Biochemist: The target is a bacterial protein of the YdeI/OmpD-associated family, possibly just one domain of it.

Its sequence is: MPGYLRQALEERGLMDAYQARPPYQRNDYVGWIDRAKRSETKVRQLEQMLDELATGDRYMKMPYHAKTAPGGNAPPGARASGLQC

The starting design, an 89-residue minibinder, is: SRRMRRIKALKREADEEFERLKDELRRRLSPGAFEDFRLRQGFLETEAAEAIEEAEKEGEEEEDLEEAEEAAEFYRRFMRRRAAAVAAQ

Predicted structure:
């Protein structure tokens, strides 16, 4: 994981949300942002990832619902025992 | 512009492969596995589409064309791997 991505996730308090995503999504996000050639594009893509992690219900603008993963899409700390559905 | 047409053709090929395979994969995969496939396909399609759009807006600069080509090729390869897996039974 590039240092700037780790720092942005930690600054927004989104590292747990990121790690709750399936490995393919984490790899897809990192690859997507890392492949961007223009700085302004990298910044825009980074902000989109952070926003989608913050809401928890999107993946590349598509609706996304966390499966039985700990933490889920709800704000951290809502339930100690995990998700209900 | 000829390179852009090739890049768009790579993406179109992958889009068409998705349409050919989606019903079979829905039958073969568990609902959760199919959802993961659909989300991954959607990510790659969107990455390719946005990279193509960006290259067009920026006047088809070399860096933007390389980015779009890489995204389209990766999307196409992802779909080809799925097609090969279906063909193998």
């Amino acid at each position: 994981m590039p240092g700037y991505l780790r720092q942005a996730l930690e600054e927004r308090g989104l590292m747990d949300a990121y790690q709750a995503r399936p490995p393919y999504q984490r790899n897809d996000y990192v690859g997507w942002i890392d492949r961007a050639k223009r700085s302004e594009t990298k910044v825009r893509q980074l902000e989109q990832m952070l926003d989608e992690l913050a809401t928890g219900d999107r993946y590349m603008k598509m609706p996304y619902h966390a499966k039985t993963a700990p933490g889920g899409n709800a704000p951290p700390g809502a339930r100690a025992s995990g998700l209900q559905c | 512009s000829r390179r852009m047409r090739r890049i768009k053709a790579l993406k179109r090929e992958a889009d068409e492969e998705f349409e050919r395979l989606k019903d079979e994969l829905r039958r073969r995969l568990s609902p959760g596995a199919f959802e993961d496939f659909r989300l991954r396909q959607g990510f790659l399609e969107t990455e390719a589409a946005e990279a193509i759009e960006e290259a067009e807006k920026e006047g088809e600069e070399e860096e933007d064309l390389e980015e779009a080509e890489e995204a389209a090729e990766f999307y196409r390869r992802f779909m080809r791997r799925r097609a090969a897996a279906v063909a193998a039974q």

What is the site like?

Structural biologist: It spans helices and loops of the target, mixing aromatics and methionines, including Y24, W32, Y59, M60, M62 and Y64, with basic residues such as R35, K37, R38 and R44. All structures and binding effects here are model predictions, and experiments might show something different.

Biochemist: Each step mutates the incumbent, the best design so far. The first is F43Y, in the binder's second helix, where F43 lies against target D28, W32, Y59 and M60. Does the variant hold on as well as before?

Structural biologist: No, it is predicted to hold on far less well, with no reliable docked position. Tyrosine adds only a hydroxyl, so this largely hydrophobic spot probably lacks room or a partner for a polar group.

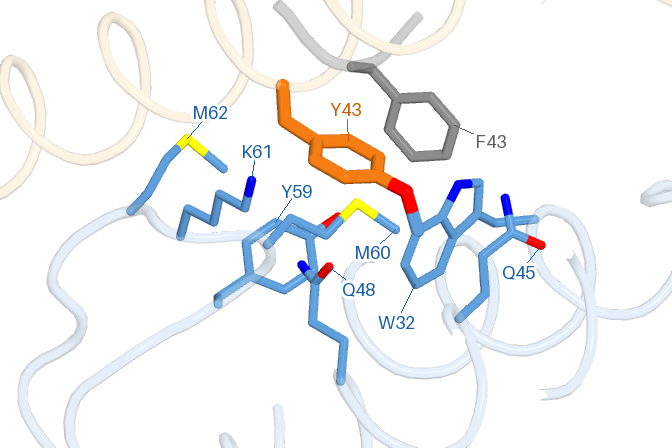
F43Y, with the old side chain gray, the new one orange, and target residues including W32, Y59 and M60 blue. The close-ups each come from a single predicted structure, whose polar contacts are dashed; a bond that most other predictions lack is treated as absent in the text.

Biochemist: Binder E47, a turn along, touches target W32 and forms a salt bridge with R35. Imagine changing only that, with E47M. How would affinity compare?

Structural biologist: Predicted affinity is lower. Methionine rests against R35 but gives up the charge pairing and the W32 contact, which may explain the drop. Binder E50 picks up target W32 and Q45, while binder D36 loses target Y24.

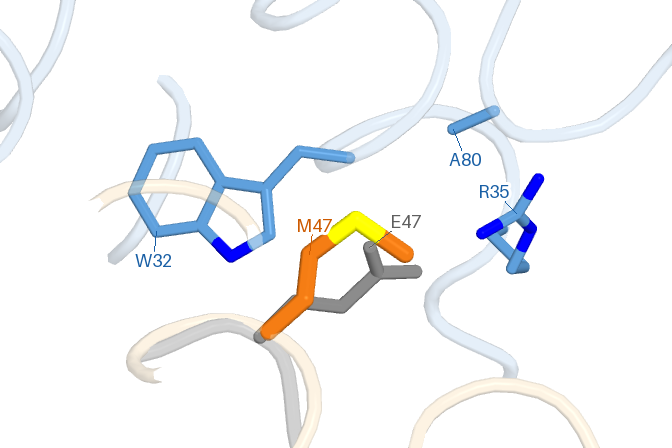
E47M near target W32 and R35, with the old binder laid onto the new pose.

Biochemist: E70, in the binder's third helix, has no consistent contact with the target. Does E70V retain, exceed or fall short of the incumbent's binding?

Structural biologist: It falls far short in the prediction, and no convincing complex emerges. The contacts don't explain this, though negative charge near the target's basic residues may matter.

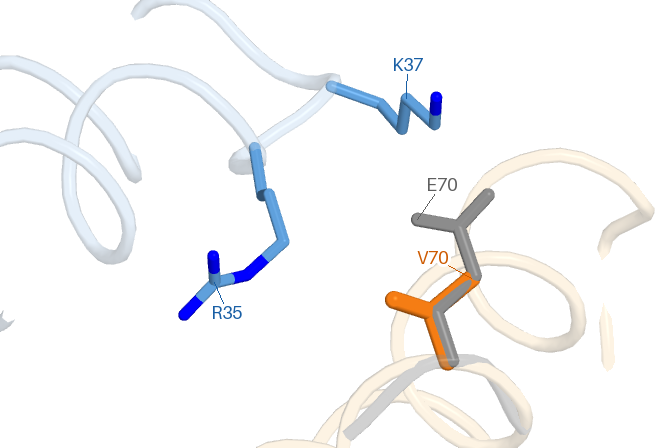
E70V laid onto the earlier pose, near target R35 and K37.

Biochemist: Binder E58, in the second helix, lies against target R38 and pairs with its charge. Does E58H hold on as well?

Structural biologist: Yes, about as well, as modelled. Histidine keeps the contact and hydrogen-bonds to that arginine, plausibly standing in for the salt bridge. The starting design remains the incumbent.

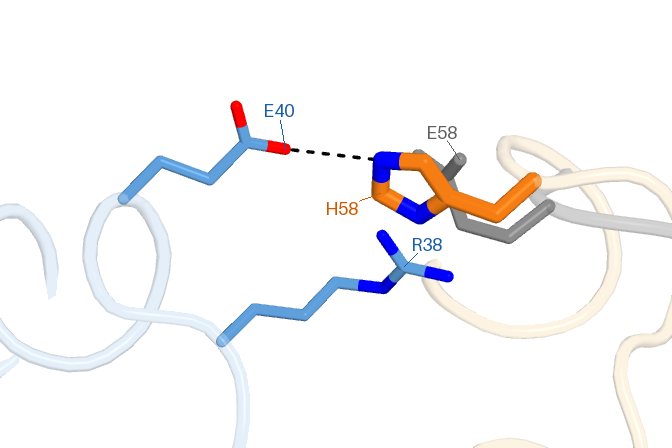
E58H beside target R38 and E40.

Biochemist: Suppose the only difference is F43H, altering the binder ring that meets target D28, W32, Y59 and M60. What happens to affinity?

Structural biologist: It is predicted to be much lower, and the binder cannot be placed with confidence. Histidine is smaller than tyrosine, so polarity looks a likelier shared problem than bulk.

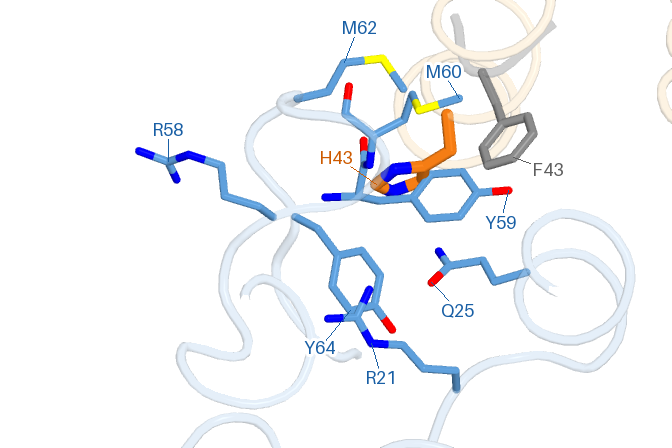
F43H laid onto the earlier pose, near target Y59, M60 and M62.

Biochemist: F43E with E47V replaces that same ring and the binder's partner for target R35, both of which touch target W32. Does the pair match, exceed or fall short of the incumbent?

Structural biologist: Computed binding falls far short, with no dependable docking. Burying a charge at binder position 43 would plausibly be costly, as would losing the salt bridge, but the two effects can't be separated.

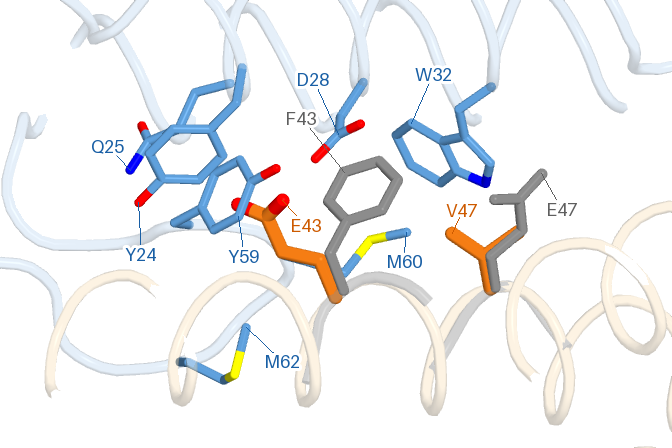
F43E and E47V laid onto the earlier pose, near target D28, W32, Y59 and M60.

Biochemist: Next, T46I comes with E58H. In the binder's second helix, T46 touches target M60, and E58 pairs with target R38. Does this variant hold on as well?

Structural biologist: Yes, and far better by prediction, so both mutations carry forward. Binder I46 sits against M60, and H58 hydrogen-bonds to R38. Binder E50 gains a hydrogen bond to target W32, although the contacts of binder D36 with target Y24 and the salt bridge to target D28 go. Since E58H alone changes little, T46I probably drives the gain, offering methionine a more hydrophobic neighbour.

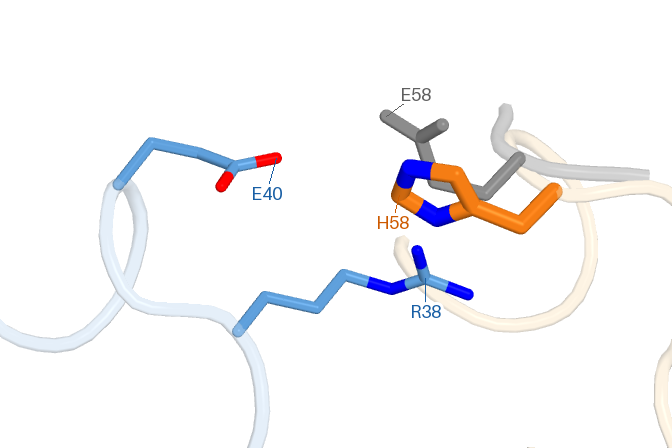
E58H with target R38 and E40.

Biochemist: The binder has its own R38, in the second helix, which only grazes target M62. Picture the new incumbent with R38Y. How does affinity compare?

Structural biologist: Modelled affinity is lower. Tyrosine also just brushes M62, and binder D36 loses a salt bridge to target K67. The ring apparently adds no packing to offset that.

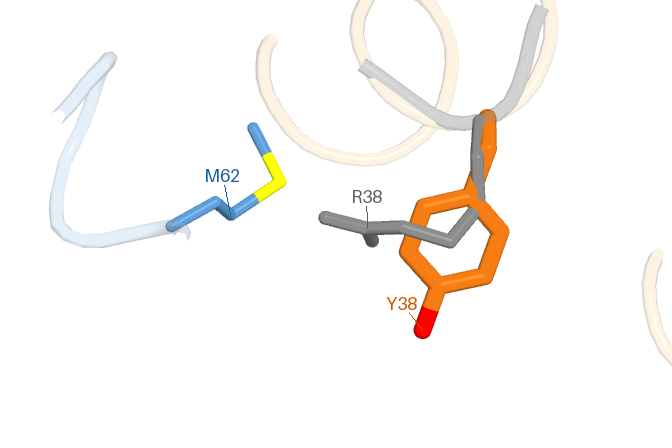
Binder R38Y beside target M62.

Biochemist: Now take binder R38I, at that marginal contact, with E50R, replacing the second-helix glutamate that hydrogen-bonds to target W32. Is binding retained, exceeded or reduced?

Structural biologist: Greatly reduced, in the prediction. Isoleucine hardly reaches target M62, and the new arginine hydrogen-bonds to target Q45 instead of W32. A positive charge may be unwelcome on this basic surface, but neither mutation is isolated.

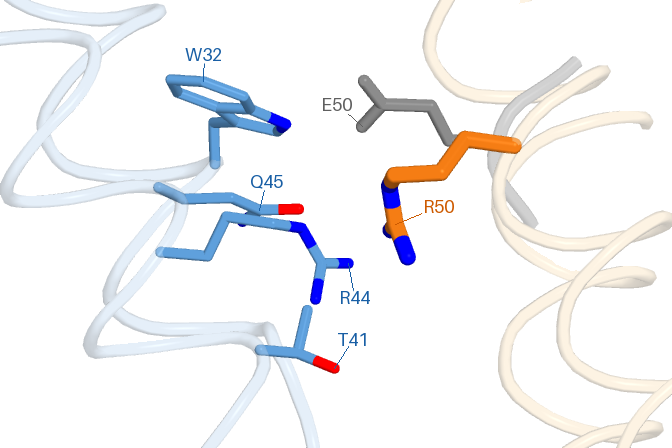
E50R among target W32, T41, R44 and Q45.

Biochemist: In this incumbent, binder E47 still touches target W32 and pairs with R35. Does E47M hold on as well here?

Structural biologist: No, its predicted hold is much weaker. Methionine keeps the W32 contact this time, so the loss common to both backgrounds is the R35 salt bridge, suggesting that the charge is what counts.

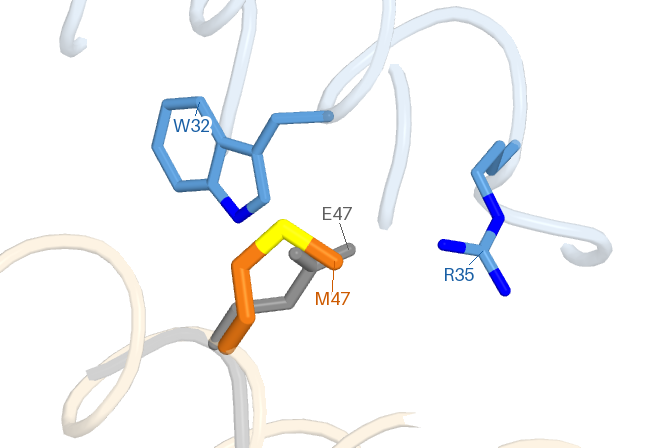
E47M beside target W32 and R35.

Biochemist: In the binder's second helix, L39 nestles against target Y59, M62 and Y64, while G42 skims M62. Imagine L39E together with G42A. Where would affinity stand?

Structural biologist: Far lower, as computed, with no trustworthy bound arrangement. A carboxylate in that hydrophobic patch is a likely cause, although alanine's added methyl could contribute.

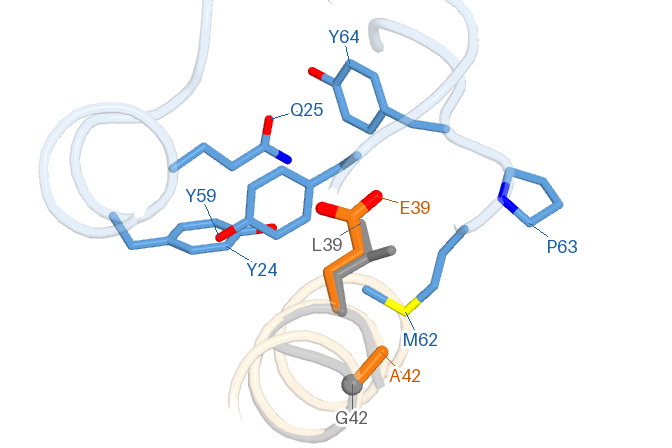
L39E and G42A laid onto the earlier pose, near target Y59, M62 and Y64.

Biochemist: F74, in the binder's third helix, makes no lasting target contact. Does F74L retain, exceed or fall short of the incumbent's binding?

Structural biologist: It is predicted to exceed it, and joins T46I and E58H in the incumbent. Leucine meets target R35 and the binder shifts. Binder D36 regains target Y24 and binder F43 reaches target Y29, while the hydrogen bonds to target W32 and R38 disappear. The smaller side chain may let the helices settle more snugly.

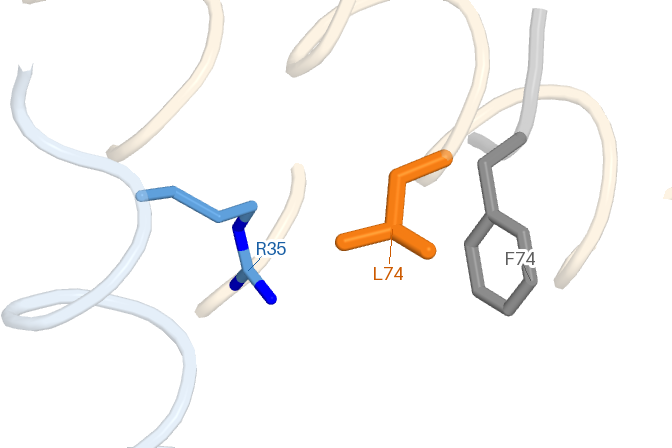
F74L beside target R35.

Biochemist: On that helix, binder D64 forms a salt bridge with target R38, and binder E70 now touches target R35 and pairs with K37. With D64T and E70D, does it hold on as well?

Structural biologist: No, it is expected to hold on less well. Threonine touches R38 without a charge, and the shorter aspartate scarcely reaches K37. Binder E61 also loses its salt bridge to target R38. Those losses probably outweigh the contacts gained elsewhere, though each mutation's share is unclear.

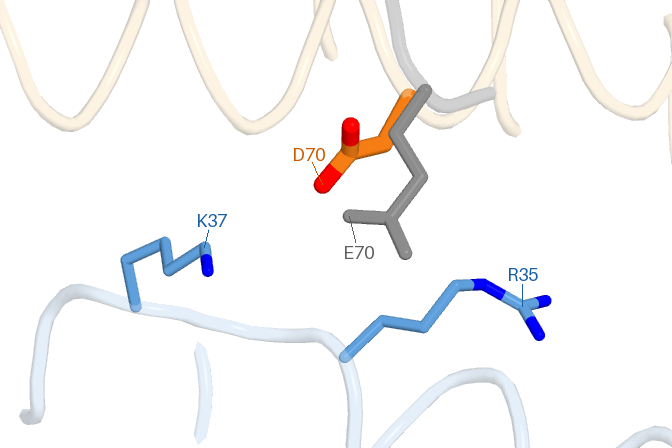
E70D near target R35 and K37.

Biochemist: Consider D64T, again replacing a partner of target R38, with R76A, at a third-helix binder position lacking any steady contact. How would affinity compare?

Structural biologist: Computed affinity is lower. Threonine again touches R38, alanine makes no stable contact, and binder E67 gains hydrogen bonds to target T41 and the R38 backbone. Both D64T variants lose that position's salt bridge and the contact between binder L39 and target Y64, which casts suspicion on D64T without isolating it.

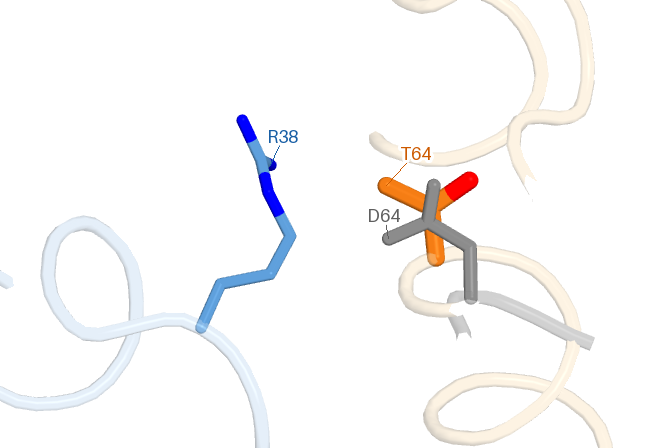
D64T beside target R38.

Biochemist: Binder D36, in the second helix, hydrogen-bonds to target Y24 and pairs with target K67. Binder E67, in the third, touches target A36 and hydrogen-bonds to the K37 backbone. Does D36G with E67K match, beat or fall short of the incumbent?

Structural biologist: Predicted binding falls far short. Glycine keeps no regular contact, the new lysine only brushes target R35, and the binder shifts, gaining some polar contacts but losing packing on target Y29 and Y64. Lost anchors, a floppier helix and charge repulsion could each contribute.

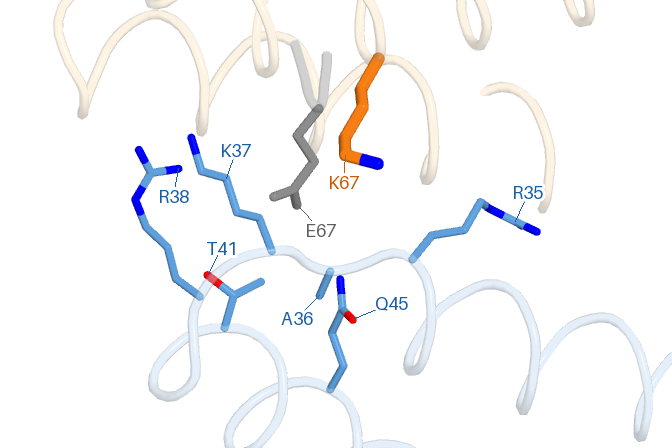
E67K near target R35, A36, K37 and R38.

Biochemist: L39I swaps the binder leucine lying against target Y59, M62 and Y64 for its isomer. Does it still hold on as well?

Structural biologist: No, far less well in the prediction. Isoleucine touches target Y24 and Y59, leaving M62 and Y64, and as the binder shifts, its D36 and R40 lose Y24. Hydrophobicity alone seems insufficient, since branching next to the backbone probably fits this patch poorly.

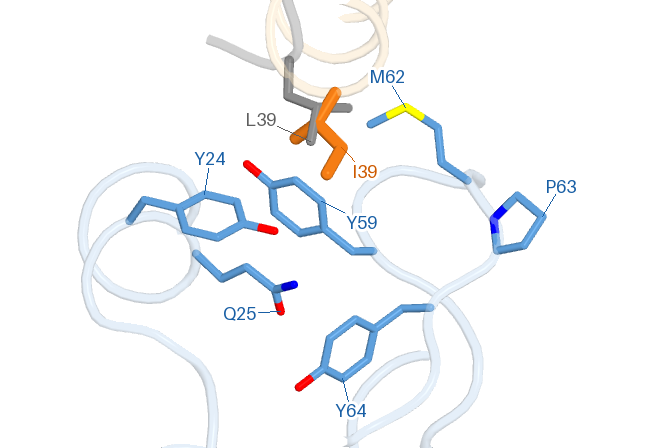
L39I among target Y24, Y59, M62 and Y64.

Biochemist: Which design is best overall?

Structural biologist: The one carrying T46I, E58H and F74L. It is predicted to bind far better than the start, with a confidently modelled interface.

Its sequence is: SRRMRRIKALKREADEEFERLKDELRRRLSPGAFEDFRLRQGFLEIEAAEAIEEAEKHGEEEEDLEEAEEAAELYRRFMRRRAAAVAAQ

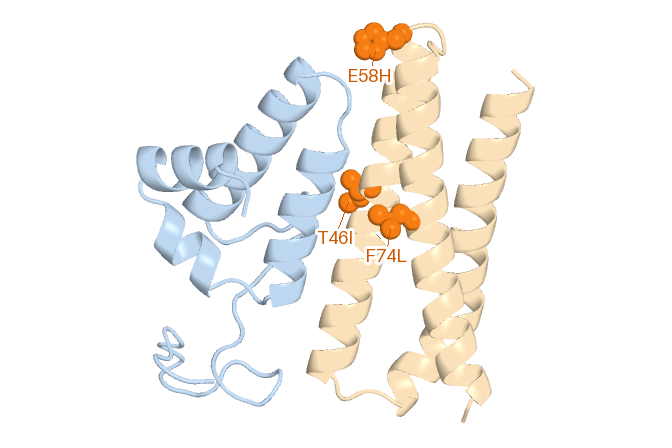
The final complex, with the target pale blue, the binder pale orange, and the side chains of T46I, E58H and F74L as orange spheres.

Biochemist: So what does this target want from a binder?

Structural biologist: The predictions favor a closely fitted hydrophobic core on the binder's second helix: L39 against target Y59, M62 and Y64, phenylalanine at 43 against target Y29, W32, Y59 and M60, and isoleucine at 46 against target M60 and M62. On the third helix they prefer leucine to phenylalanine at 74, beside target R35.

Around that core they favor acidic binder residues facing the target's positive charges. The clearest case is binder E47 with target R35. Binder E70 also appears to matter, while support for D36, E50, D64 and E67 comes only from paired mutations. Binder position 58 accepts glutamate or histidine.

They argue against polar side chains at binder position 43, isoleucine or probably a charge at 39, and replacing those acids other than E58 with neutral or positive residues.